Supplementary note: substitutions in a minibinder modelled against a SitI3 family protein

The surface covered by the binder combines one face of a target helix, the exposed side of several strands and two loop segments. It is rich in acidic side chains, with aromatic and aliphatic patches between them. The target is a SitI3 family protein from Paenibacillus, and the sequence shown may be one domain of it. The binder is a 77-residue helical minibinder. All structures here are models, and whether a substitution helps, harms or leaves binding alone is likewise a computed judgement, not a measurement.

Target sequence: MFYLFFLAANCPFHDVKRMVVDLLEGAEIIADSADELGLTTDAYHLTVTEGGDGVKFRSEDYRVSLDVQMWFDLYDGVDGRLNELMRFIGAVMQRHEGDCLLESNGDTAILLRKEQLVIADDSRLNGTQRFPFEHLGVSYRNDRTNVKFD

Starting binder sequence: SKEREEGLKTLLEPAKKYKKATDPKEKARKQQDFLYYLNRLARKNGAGLASKEEIEAIAKDPKLIEEAVDAIIKAGQ

The two are predicted to dock like this:
Amino acid sequence: MFYLFFLAANCPFHDVKRMVVDLLEGAEIIADSADELGLTTDAYHLTVTEGGDGVKFRSEDYRVSLDVQMWFDLYDGVDGRLNELMRFIGAVMQRHEGDCLLESNGDTAILLRKEQLVIADDSRLNGTQRFPFEHLGVSYRNDRTNVKFD
Amino acid sequence: SKEREEGLKTLLEPAKKYKKATDPKEKARKQQDFLYYLNRLARKNGAGLASKEEIEAIAKDPKLIEEAVDAIIKAGQ
């Protein structure tokens, strides 16, 4: 089970990498290069990259200017892993005011910030359990995030 | 149709990038890019290219992903 987070960081990539390391205190760095940061935590493996087709596609679809992709691989059998994911995403959103998008399994938008409006949408996720948006620590509206294709 | 031809043409680059990738992490990223683009085109073109259900079935099966990638590369030759 994986999640993709896209961010308009609007800063040099090395500053994004520094922020991620600072926010994930105690995480093990497993890759660190000019264009990639890889970390592992107790809850997930995280890969942070700048640019790429994924960023380009979502920028077009949501009419936003995203520049960073974060790929979260959540570990099986770890209780509270979604809470940890939400805490991290919320912390990033507090440090960067730019537009951002969170997708479940790369195809289901569940969180969108566009022009300071934050929309949380778990209506298209499988199952009956509510997604733990309360751990974001930022204000949001429950609504539909689906950007329509013509 | 024109819409189908344009869809296959725009899928060619993502499919090639996936096929060329050898590092497992890079290949997973290219796979996701291909599947995202396939789904985007199906929504845009309607039932002419693939249904949502067909894309969901493809996305769950590595064998079907490989077959779809190979078919698109072949069609672009």

On the target, the helical part of the site includes Asp53, Gly54, Phe57, Arg58, Glu60 and Asp61. The strands supply Phe2, Leu4, Glu36, His45, Thr47, Thr49 and Trp71, and the loops supply Gly106 and Phe149. The starting binder meets this surface mostly through its second helix. Binder Arg29 pairs with target Glu36 and lies against Trp71; binder Arg40 pairs with Glu60 and Asp61. Between them, binder Gln32 sits on Phe2, Leu4 and Trp71 and hydrogen-bonds to the backbone of Gly106, while binder Asp33 hydrogen-bonds to the backbone of Gly54 despite the like charge of nearby Asp53. Binder Tyr36 and Tyr37 cover Phe57. From the first helix, binder Lys17 forms a salt bridge with Asp53.

The first candidate carries R29K and R43Q, both on helix 2. Arg29 holds the salt bridge to target Glu36 and the contact with Trp71; Arg43, near the end of the helix, rests on Phe149. The pair is predicted to bind much more weakly than the starting design, which remains the running best. The model settles on no reliable placement, so new contacts cannot be read. Lysine keeps the charge at 29 but glutamine removes it at 43, so the loss of charge at 43 may contribute.

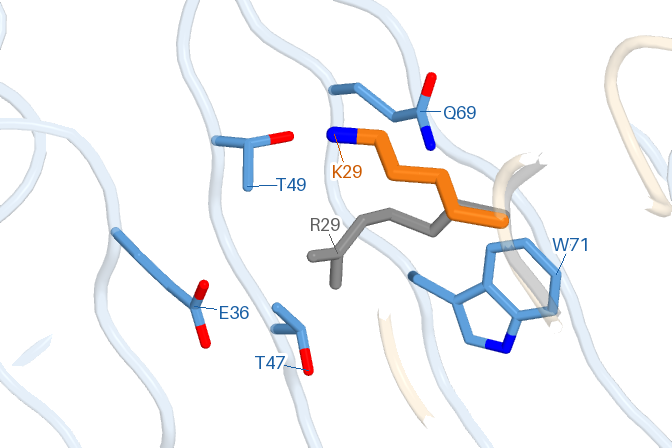
Close-up of R29K laid onto the earlier design's pose, with the old side chain gray, the new one orange and target residues Glu36, Thr47, Thr49, Gln69 and Trp71 blue. These views use one predicted model apiece and draw its polar contacts as dashes; some don't hold up in repeat predictions, and the text doesn't count them.

The next candidate combines R43Y and K44S. Arg43 contacts target Phe149, and its neighbour Lys44 only grazes Asp150. Predicted binding is greatly reduced, and the running best stands. Again the binding pose is too uncertain to interpret. Tyrosine could in principle stack on a phenylalanine, but both substitutions remove positive charge near an acidic residue, a possible cost.

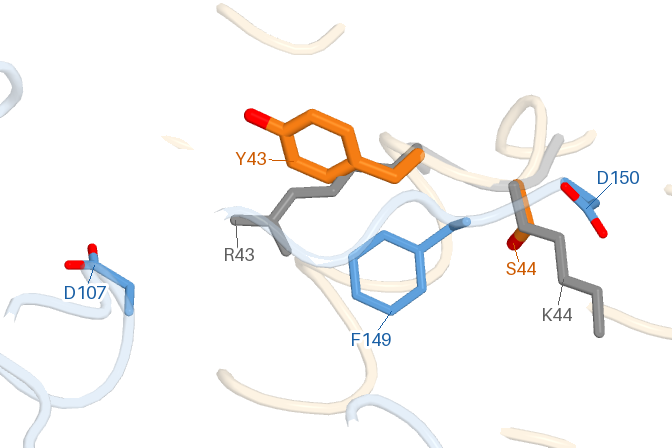
Close-up of R43Y and K44S laid onto the earlier design's pose, with target residues Asp107, Phe149 and Asp150.

Y37V and R40T come together in the following candidate. Tyr37 lies against target Phe57, and Arg40 makes salt bridges with Glu60 and Asp61. The modelled interaction gets much weaker, and neither substitution is kept. With no dependable pose, the likely reason rests on chemistry: threonine cannot supply the charge that Arg40 offers the two acids. The share owed to Y37V is unresolved.

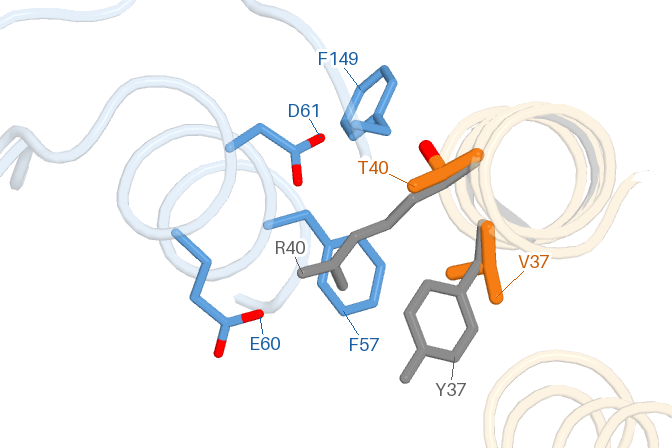
Close-up of Y37V and R40T laid onto the earlier design's pose, with target residues Phe57, Glu60, Asp61 and Phe149.

R43M and K44N return to the end of helix 2, where Arg43 touches target Phe149 and Lys44 lightly meets Asp150. This candidate is predicted to destabilize the complex strongly, so the starting design is retained. No trustworthy contacts emerge. Methionine is long and flexible but uncharged, which again suggests that charge matters here as well as bulk.

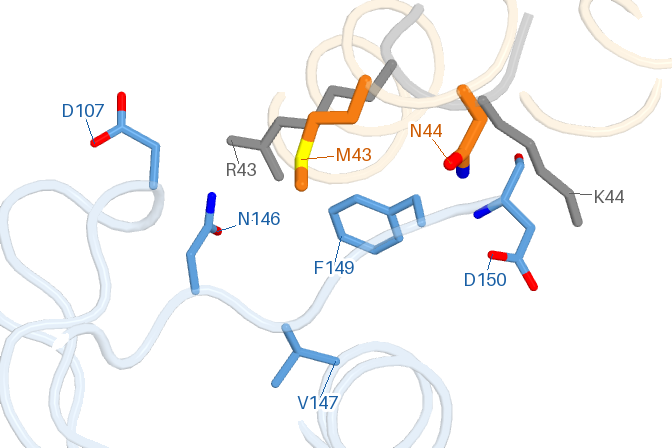
Close-up of R43M and K44N laid onto the earlier design's pose, with target residues Asp107, Asn146, Val147, Phe149 and Asp150.

R29E and Y36E each place a carboxylate in the middle of the interface. Arg29 pairs with target Glu36 and covers Trp71; Tyr36 contacts Phe57, Arg58 and Asp61 and hydrogen-bonds to Asp61. Predicted binding is far weaker, and the running best does not change. The placement is unreliable, but repulsion is a reasonable inference, since glutamate at 29 would confront Glu36 and glutamate at 36 would confront Asp61.

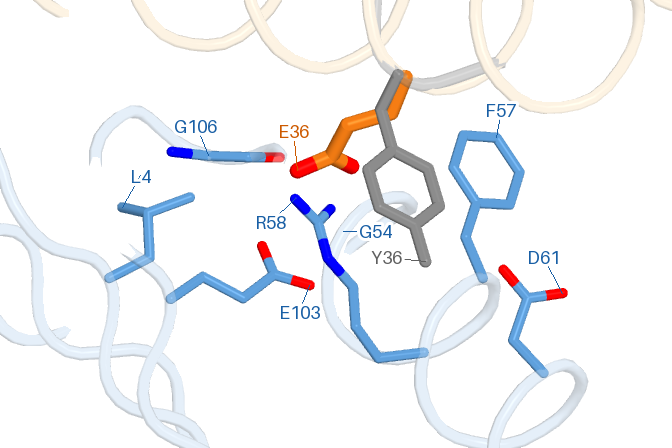
Close-up of Y36E laid onto the earlier design's pose, with target residues Leu4, Gly54, Phe57, Arg58, Asp61, Glu103 and Gly106.

In the next candidate, A28K joins R43L. Ala28 makes only slight contact with target Trp71, while Arg43 sits on Phe149. Together they are predicted to bind much more weakly, and both are dropped. The model gives no firm pose, and this pair alone cannot say which substitution does the damage.

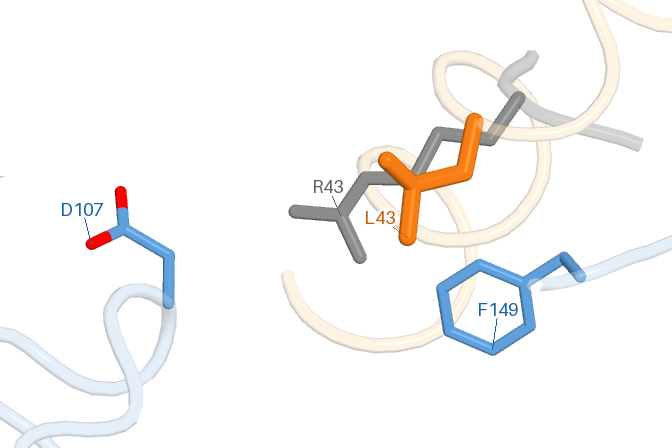
Close-up of R43L laid onto the earlier design's pose, with target residues Asp107 and Phe149.

R43L is then made alone, exchanging the arginine beside target Phe149 for a shorter, greasy side chain. The complex is again predicted to be strongly destabilized, and Arg43 stays. This isolates the effect: the leucine is enough to cause a large loss. Without a confident pose the mechanism is open, though the missing positive charge is a plausible part of it. The single recorded contact with Phe149 does not fully explain so large an effect.

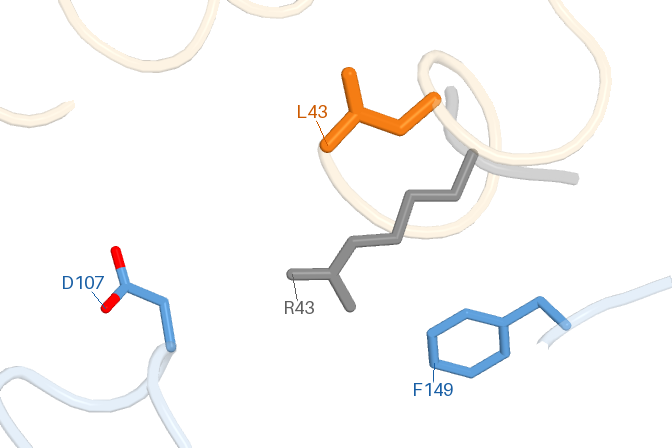
Close-up of R43L laid onto the earlier design's pose, with target residues Asp107 and Phe149.

K25Y and A59V are far apart. Lys25, at the start of helix 2, makes marginal contact with target His45; Ala59, on helix 3, has no steady contact with the target. The candidate is predicted to bind more tightly and becomes the running best, carrying both substitutions forward. Tyr25 now lies against His45, a fitting place for an aromatic ring. Elsewhere, Ala28 gains contact with Trp71, and Arg40 hydrogen-bonds to the backbone of Phe57 while giving up its packing against Asp61. Val59 still touches nothing on the target, and the two contributions cannot be separated.

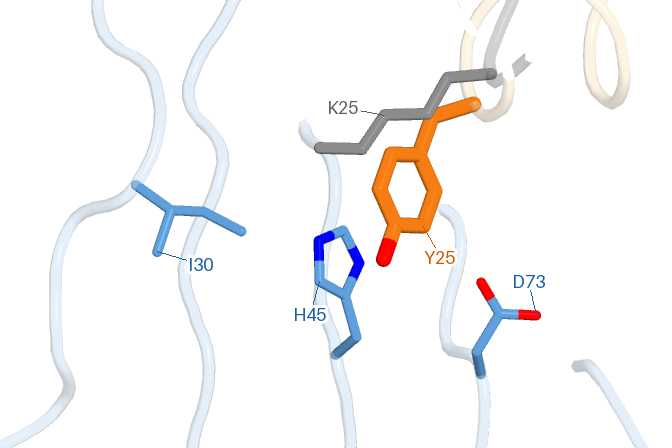
Close-up of K25Y with target residues Ile30, His45 and Asp73.

K17L and R40Q are tried on this new background. Lys17 forms a salt bridge with target Asp53; Arg40 pairs with Glu60 and Asp61 and hydrogen-bonds to the backbone of Phe57. The modelled interaction becomes much weaker, so both original residues remain. No pose can be trusted, but both substitutions discard a positive charge that faces acidic residues, which probably accounts for some of the loss.

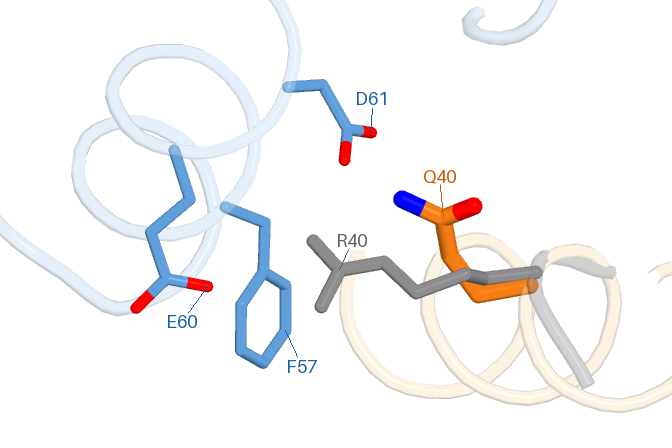
Close-up of R40Q laid onto the earlier design's pose, with target residues Phe57, Glu60 and Asp61.

P14K and Y36F follow. Pro14, on helix 1, lies against target Phe57; Tyr36 covers Phe57, Arg58 and Asp61, with a hydrogen bond to Asp61. Predicted binding is greatly reduced, and neither substitution is retained. The pose is not reliable. Phenylalanine keeps the ring but lacks the hydroxyl needed for that hydrogen bond, a likely cost, while the effect of P14K remains unseparated.

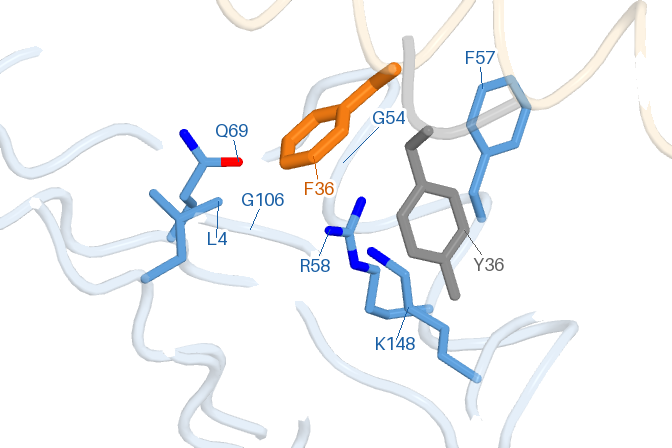
Close-up of Y36F with target residues Leu4, Gly54, Phe57, Arg58, Gln69, Gly106 and Lys148.

P14L changes the same helix 1 position by itself, again starting from a proline that contacts target Phe57. It is predicted to bind much more tightly, and the running best now includes Leu14. The leucine reaches both Asp53 and Phe57, and Arg40 also comes to rest on Phe57. A larger, flexible hydrophobic side chain probably covers the phenylalanine better than proline does.

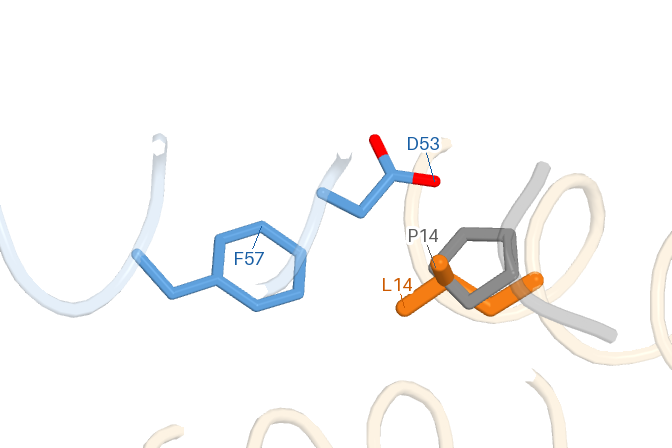
Close-up of P14L with target residues Asp53 and Phe57.

Y25R revisits the position where tyrosine lies against target His45. Predicted binding is essentially unchanged, and Tyr25 is kept. Arg25 still contacts His45, adds a hydrogen bond to it and forms a salt bridge with Asp73, while Arg29 loses its contact with Thr49. The new polar contacts may simply offset what is given up.

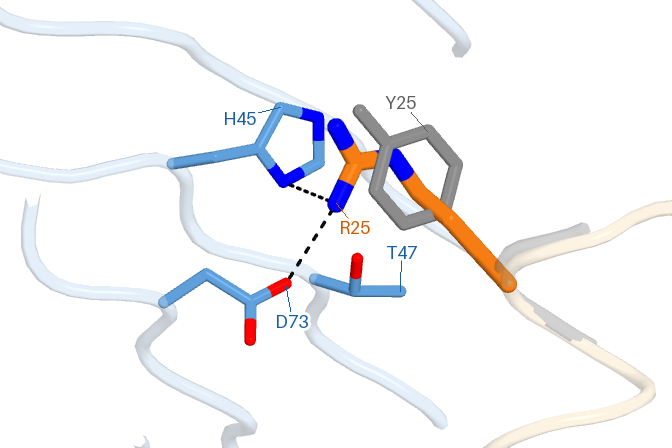
Close-up of Y25R with target residues His45, Thr47 and Asp73.

L35E and L38H lie on helix 2, but neither leucine has a steady contact with the target. The pair is predicted to bind more weakly, and both leucines stay. The new residues do not touch the target either, so the interface offers no explanation; polar replacements may disturb packing within the binder itself.

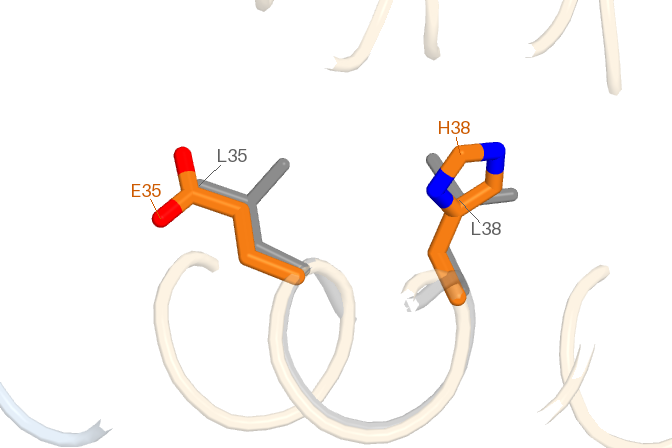
Close-up of L35E and L38H, with no target residue close enough to be drawn.

S51T is a small change in a binder loop, at a residue with no steady target contact. Predicted binding is about the same, and Ser51 remains. Thr51 also stays clear of the target, consistent with a position that has little direct influence on the interface.

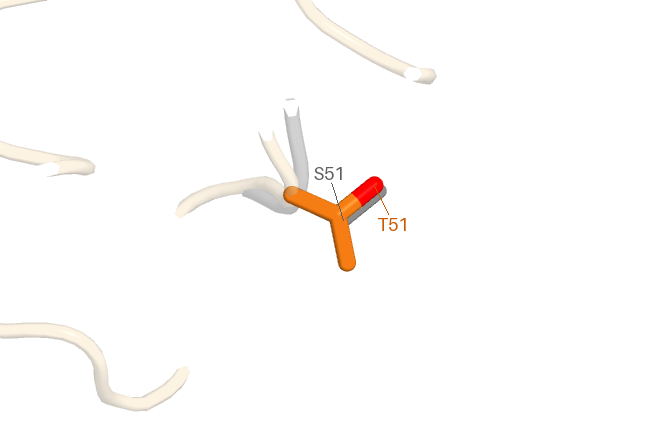
Close-up of S51T, with no target residue close enough to be drawn.

Q32L and R40A both fall in the centre of helix 2. Gln32 lies on target Phe2 and Trp71 and hydrogen-bonds to the backbone of Gly106; Arg40 touches Phe57, hydrogen-bonds to its backbone and pairs with Glu60 and Asp61. The candidate is predicted to bind much more weakly and is set aside. Leu32 covers Phe2, Leu4 and Trp71 but cannot hydrogen-bond, Ala40 has no steady contact, and the pose shifts. Added greasy contact evidently does not make up for the lost polar and charged ones.

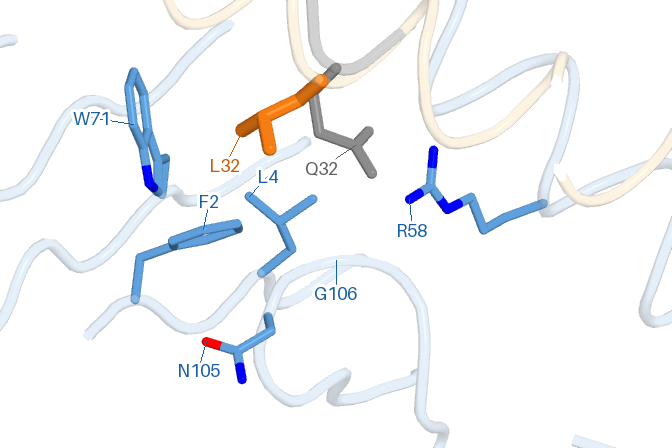
Close-up of Q32L with target residues Phe2, Leu4, Arg58, Trp71, Asn105 and Gly106.

A28F and R40H come next. Ala28 sits against target Trp71, and Arg40 holds its contacts with Phe57, Glu60 and Asp61. This pair is predicted to destabilize the complex strongly, leaving the running best as it was. Phe28 does reach Phe2 and Trp71, yet His40 makes only faint contact with Asp61. The Arg29 salt bridge to Glu36 and the Gln32 hydrogen bond to Gly106 also disappear, as does Arg29's contact with Thr49. The bulky ring may crowd its neighbours, though R40H could account for much of the loss.

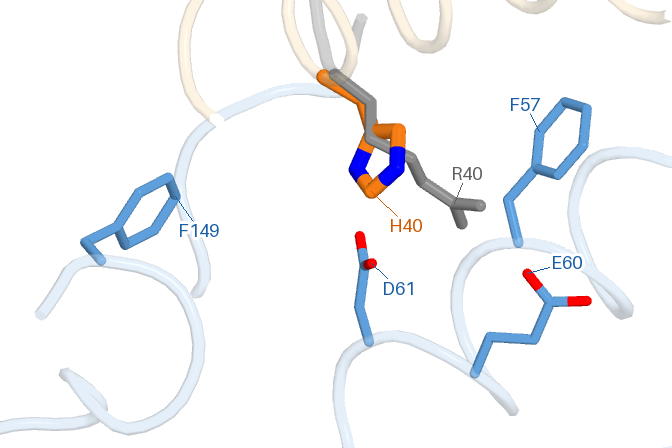
Close-up of R40H with target residues Phe57, Glu60, Asp61 and Phe149.

L64K and I65V are on helix 4, away from the target. The candidate is predicted to bind more tightly, and both substitutions join the running best. Neither new residue gains a steady target contact, and Arg29 loses its contact with Thr49. The contacts therefore do not explain the improvement, nor can it be assigned to one substitution.

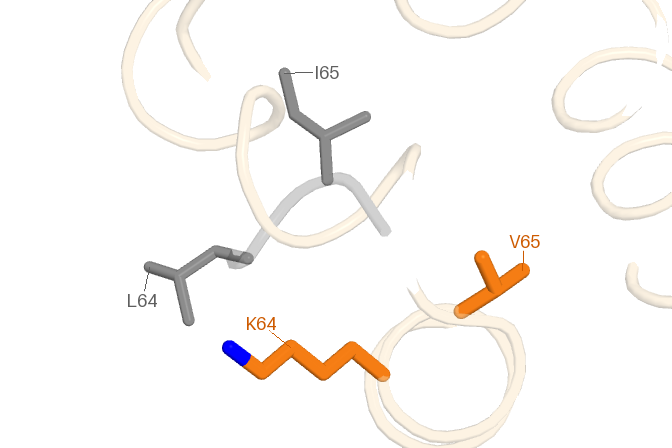
Close-up of L64K and I65V, with the old binder laid onto the new pose and no target residue close enough to be drawn.

Y36F and R40H combine two positions that both meet target Asp61: Tyr36 through a hydrogen bond, Arg40 through a salt bridge that it also extends to Glu60. Predicted binding falls sharply, and neither is adopted. The binder takes up a different pose, with Phe36 against Thr49 and Trp71 and His40 only skimming His45 and Thr47. Weaker polar anchoring at Asp61 is a likely reason.

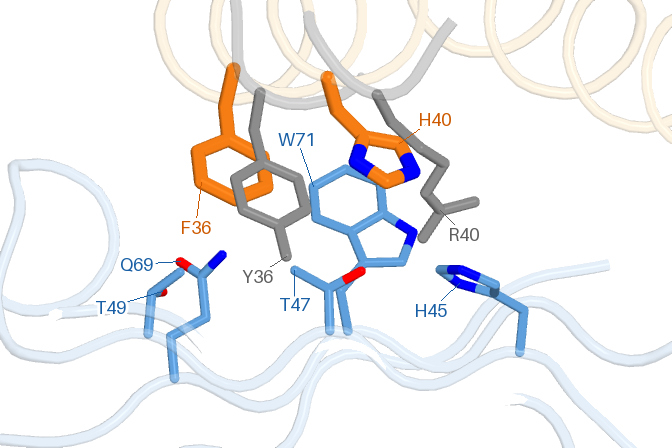
Close-up of Y36F and R40H, with the old binder laid onto the new pose and target residues His45, Thr47, Thr49, Gln69 and Trp71.

Y36F and R40Q keep the phenylalanine but place glutamine at 40, replacing the same contacts with target Phe57, Arg58, Glu60 and Asp61. This candidate, too, is predicted to bind much more weakly, and the running best is unchanged. The pose differs again: Phe36 meets Thr49 and Trp71, and Gln40 has only slight contact with Glu36 and Thr47. Glutamine is polar but uncharged, so it cannot replace the arginine's salt bridges.

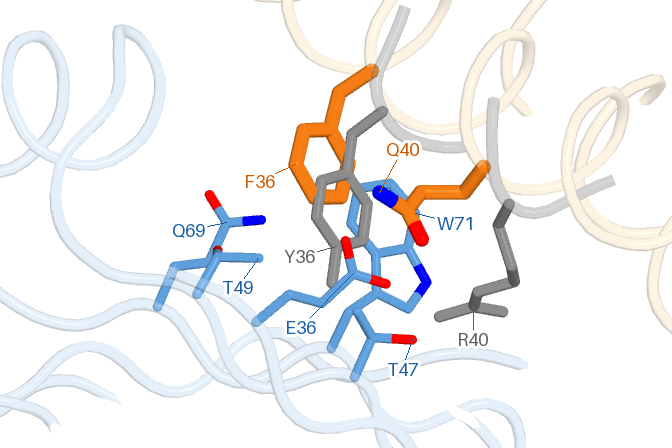
Close-up of Y36F and R40Q, with the old binder laid onto the new pose and target residues Glu36, Thr47, Thr49, Gln69 and Trp71.

The overall best design is therefore the one carrying P14L, K25Y, A59V, L64K and I65V, and it is predicted to bind much more tightly than the starting design.

Final binder sequence: SKEREEGLKTLLELAKKYKKATDPYEKARKQQDFLYYLNRLARKNGAGLASKEEIEAIVKDPKKVEEAVDAIIKAGQ

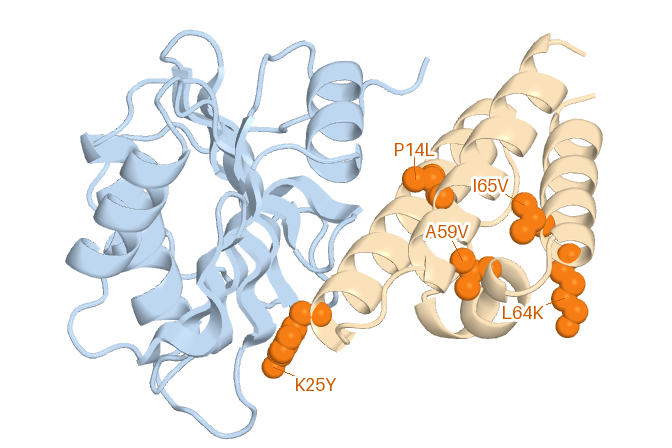
The whole final complex, with the target pale blue, the binder pale orange and the side chains that differ from the start shown as orange spheres.

Taken together, the predictions favor a binder that answers this target's acidic rim with positive charge and covers its aromatic patches without giving up polar anchors. Arg43 has the clearest support, because leucine alone is costly there and glutamine, tyrosine and methionine fail in combinations. At 40, arginine suits Glu60 and Asp61; threonine, glutamine, alanine and histidine all accompany large losses, though never alone. Tyr36 appears to need both its ring and its hydroxyl, and Arg29 and Lys17 look well matched to Glu36 and Asp53, but these lessons too come only from paired substitutions. Gln32 is best left able to hydrogen-bond near Gly106, with the same caution. Position 14 favors a medium-sized hydrophobic side chain over Phe57, as P14L shows by itself. Position 25 accepts either tyrosine or arginine beside His45. The predictions advise against acidic residues facing Glu36 or Asp61, against uncharged replacements at 40 and 43, and against polar substitutions at Leu35 and Leu38 together. The gain from the helix 4 pair is a reminder that residues outside the interface can matter for reasons the contacts do not reveal.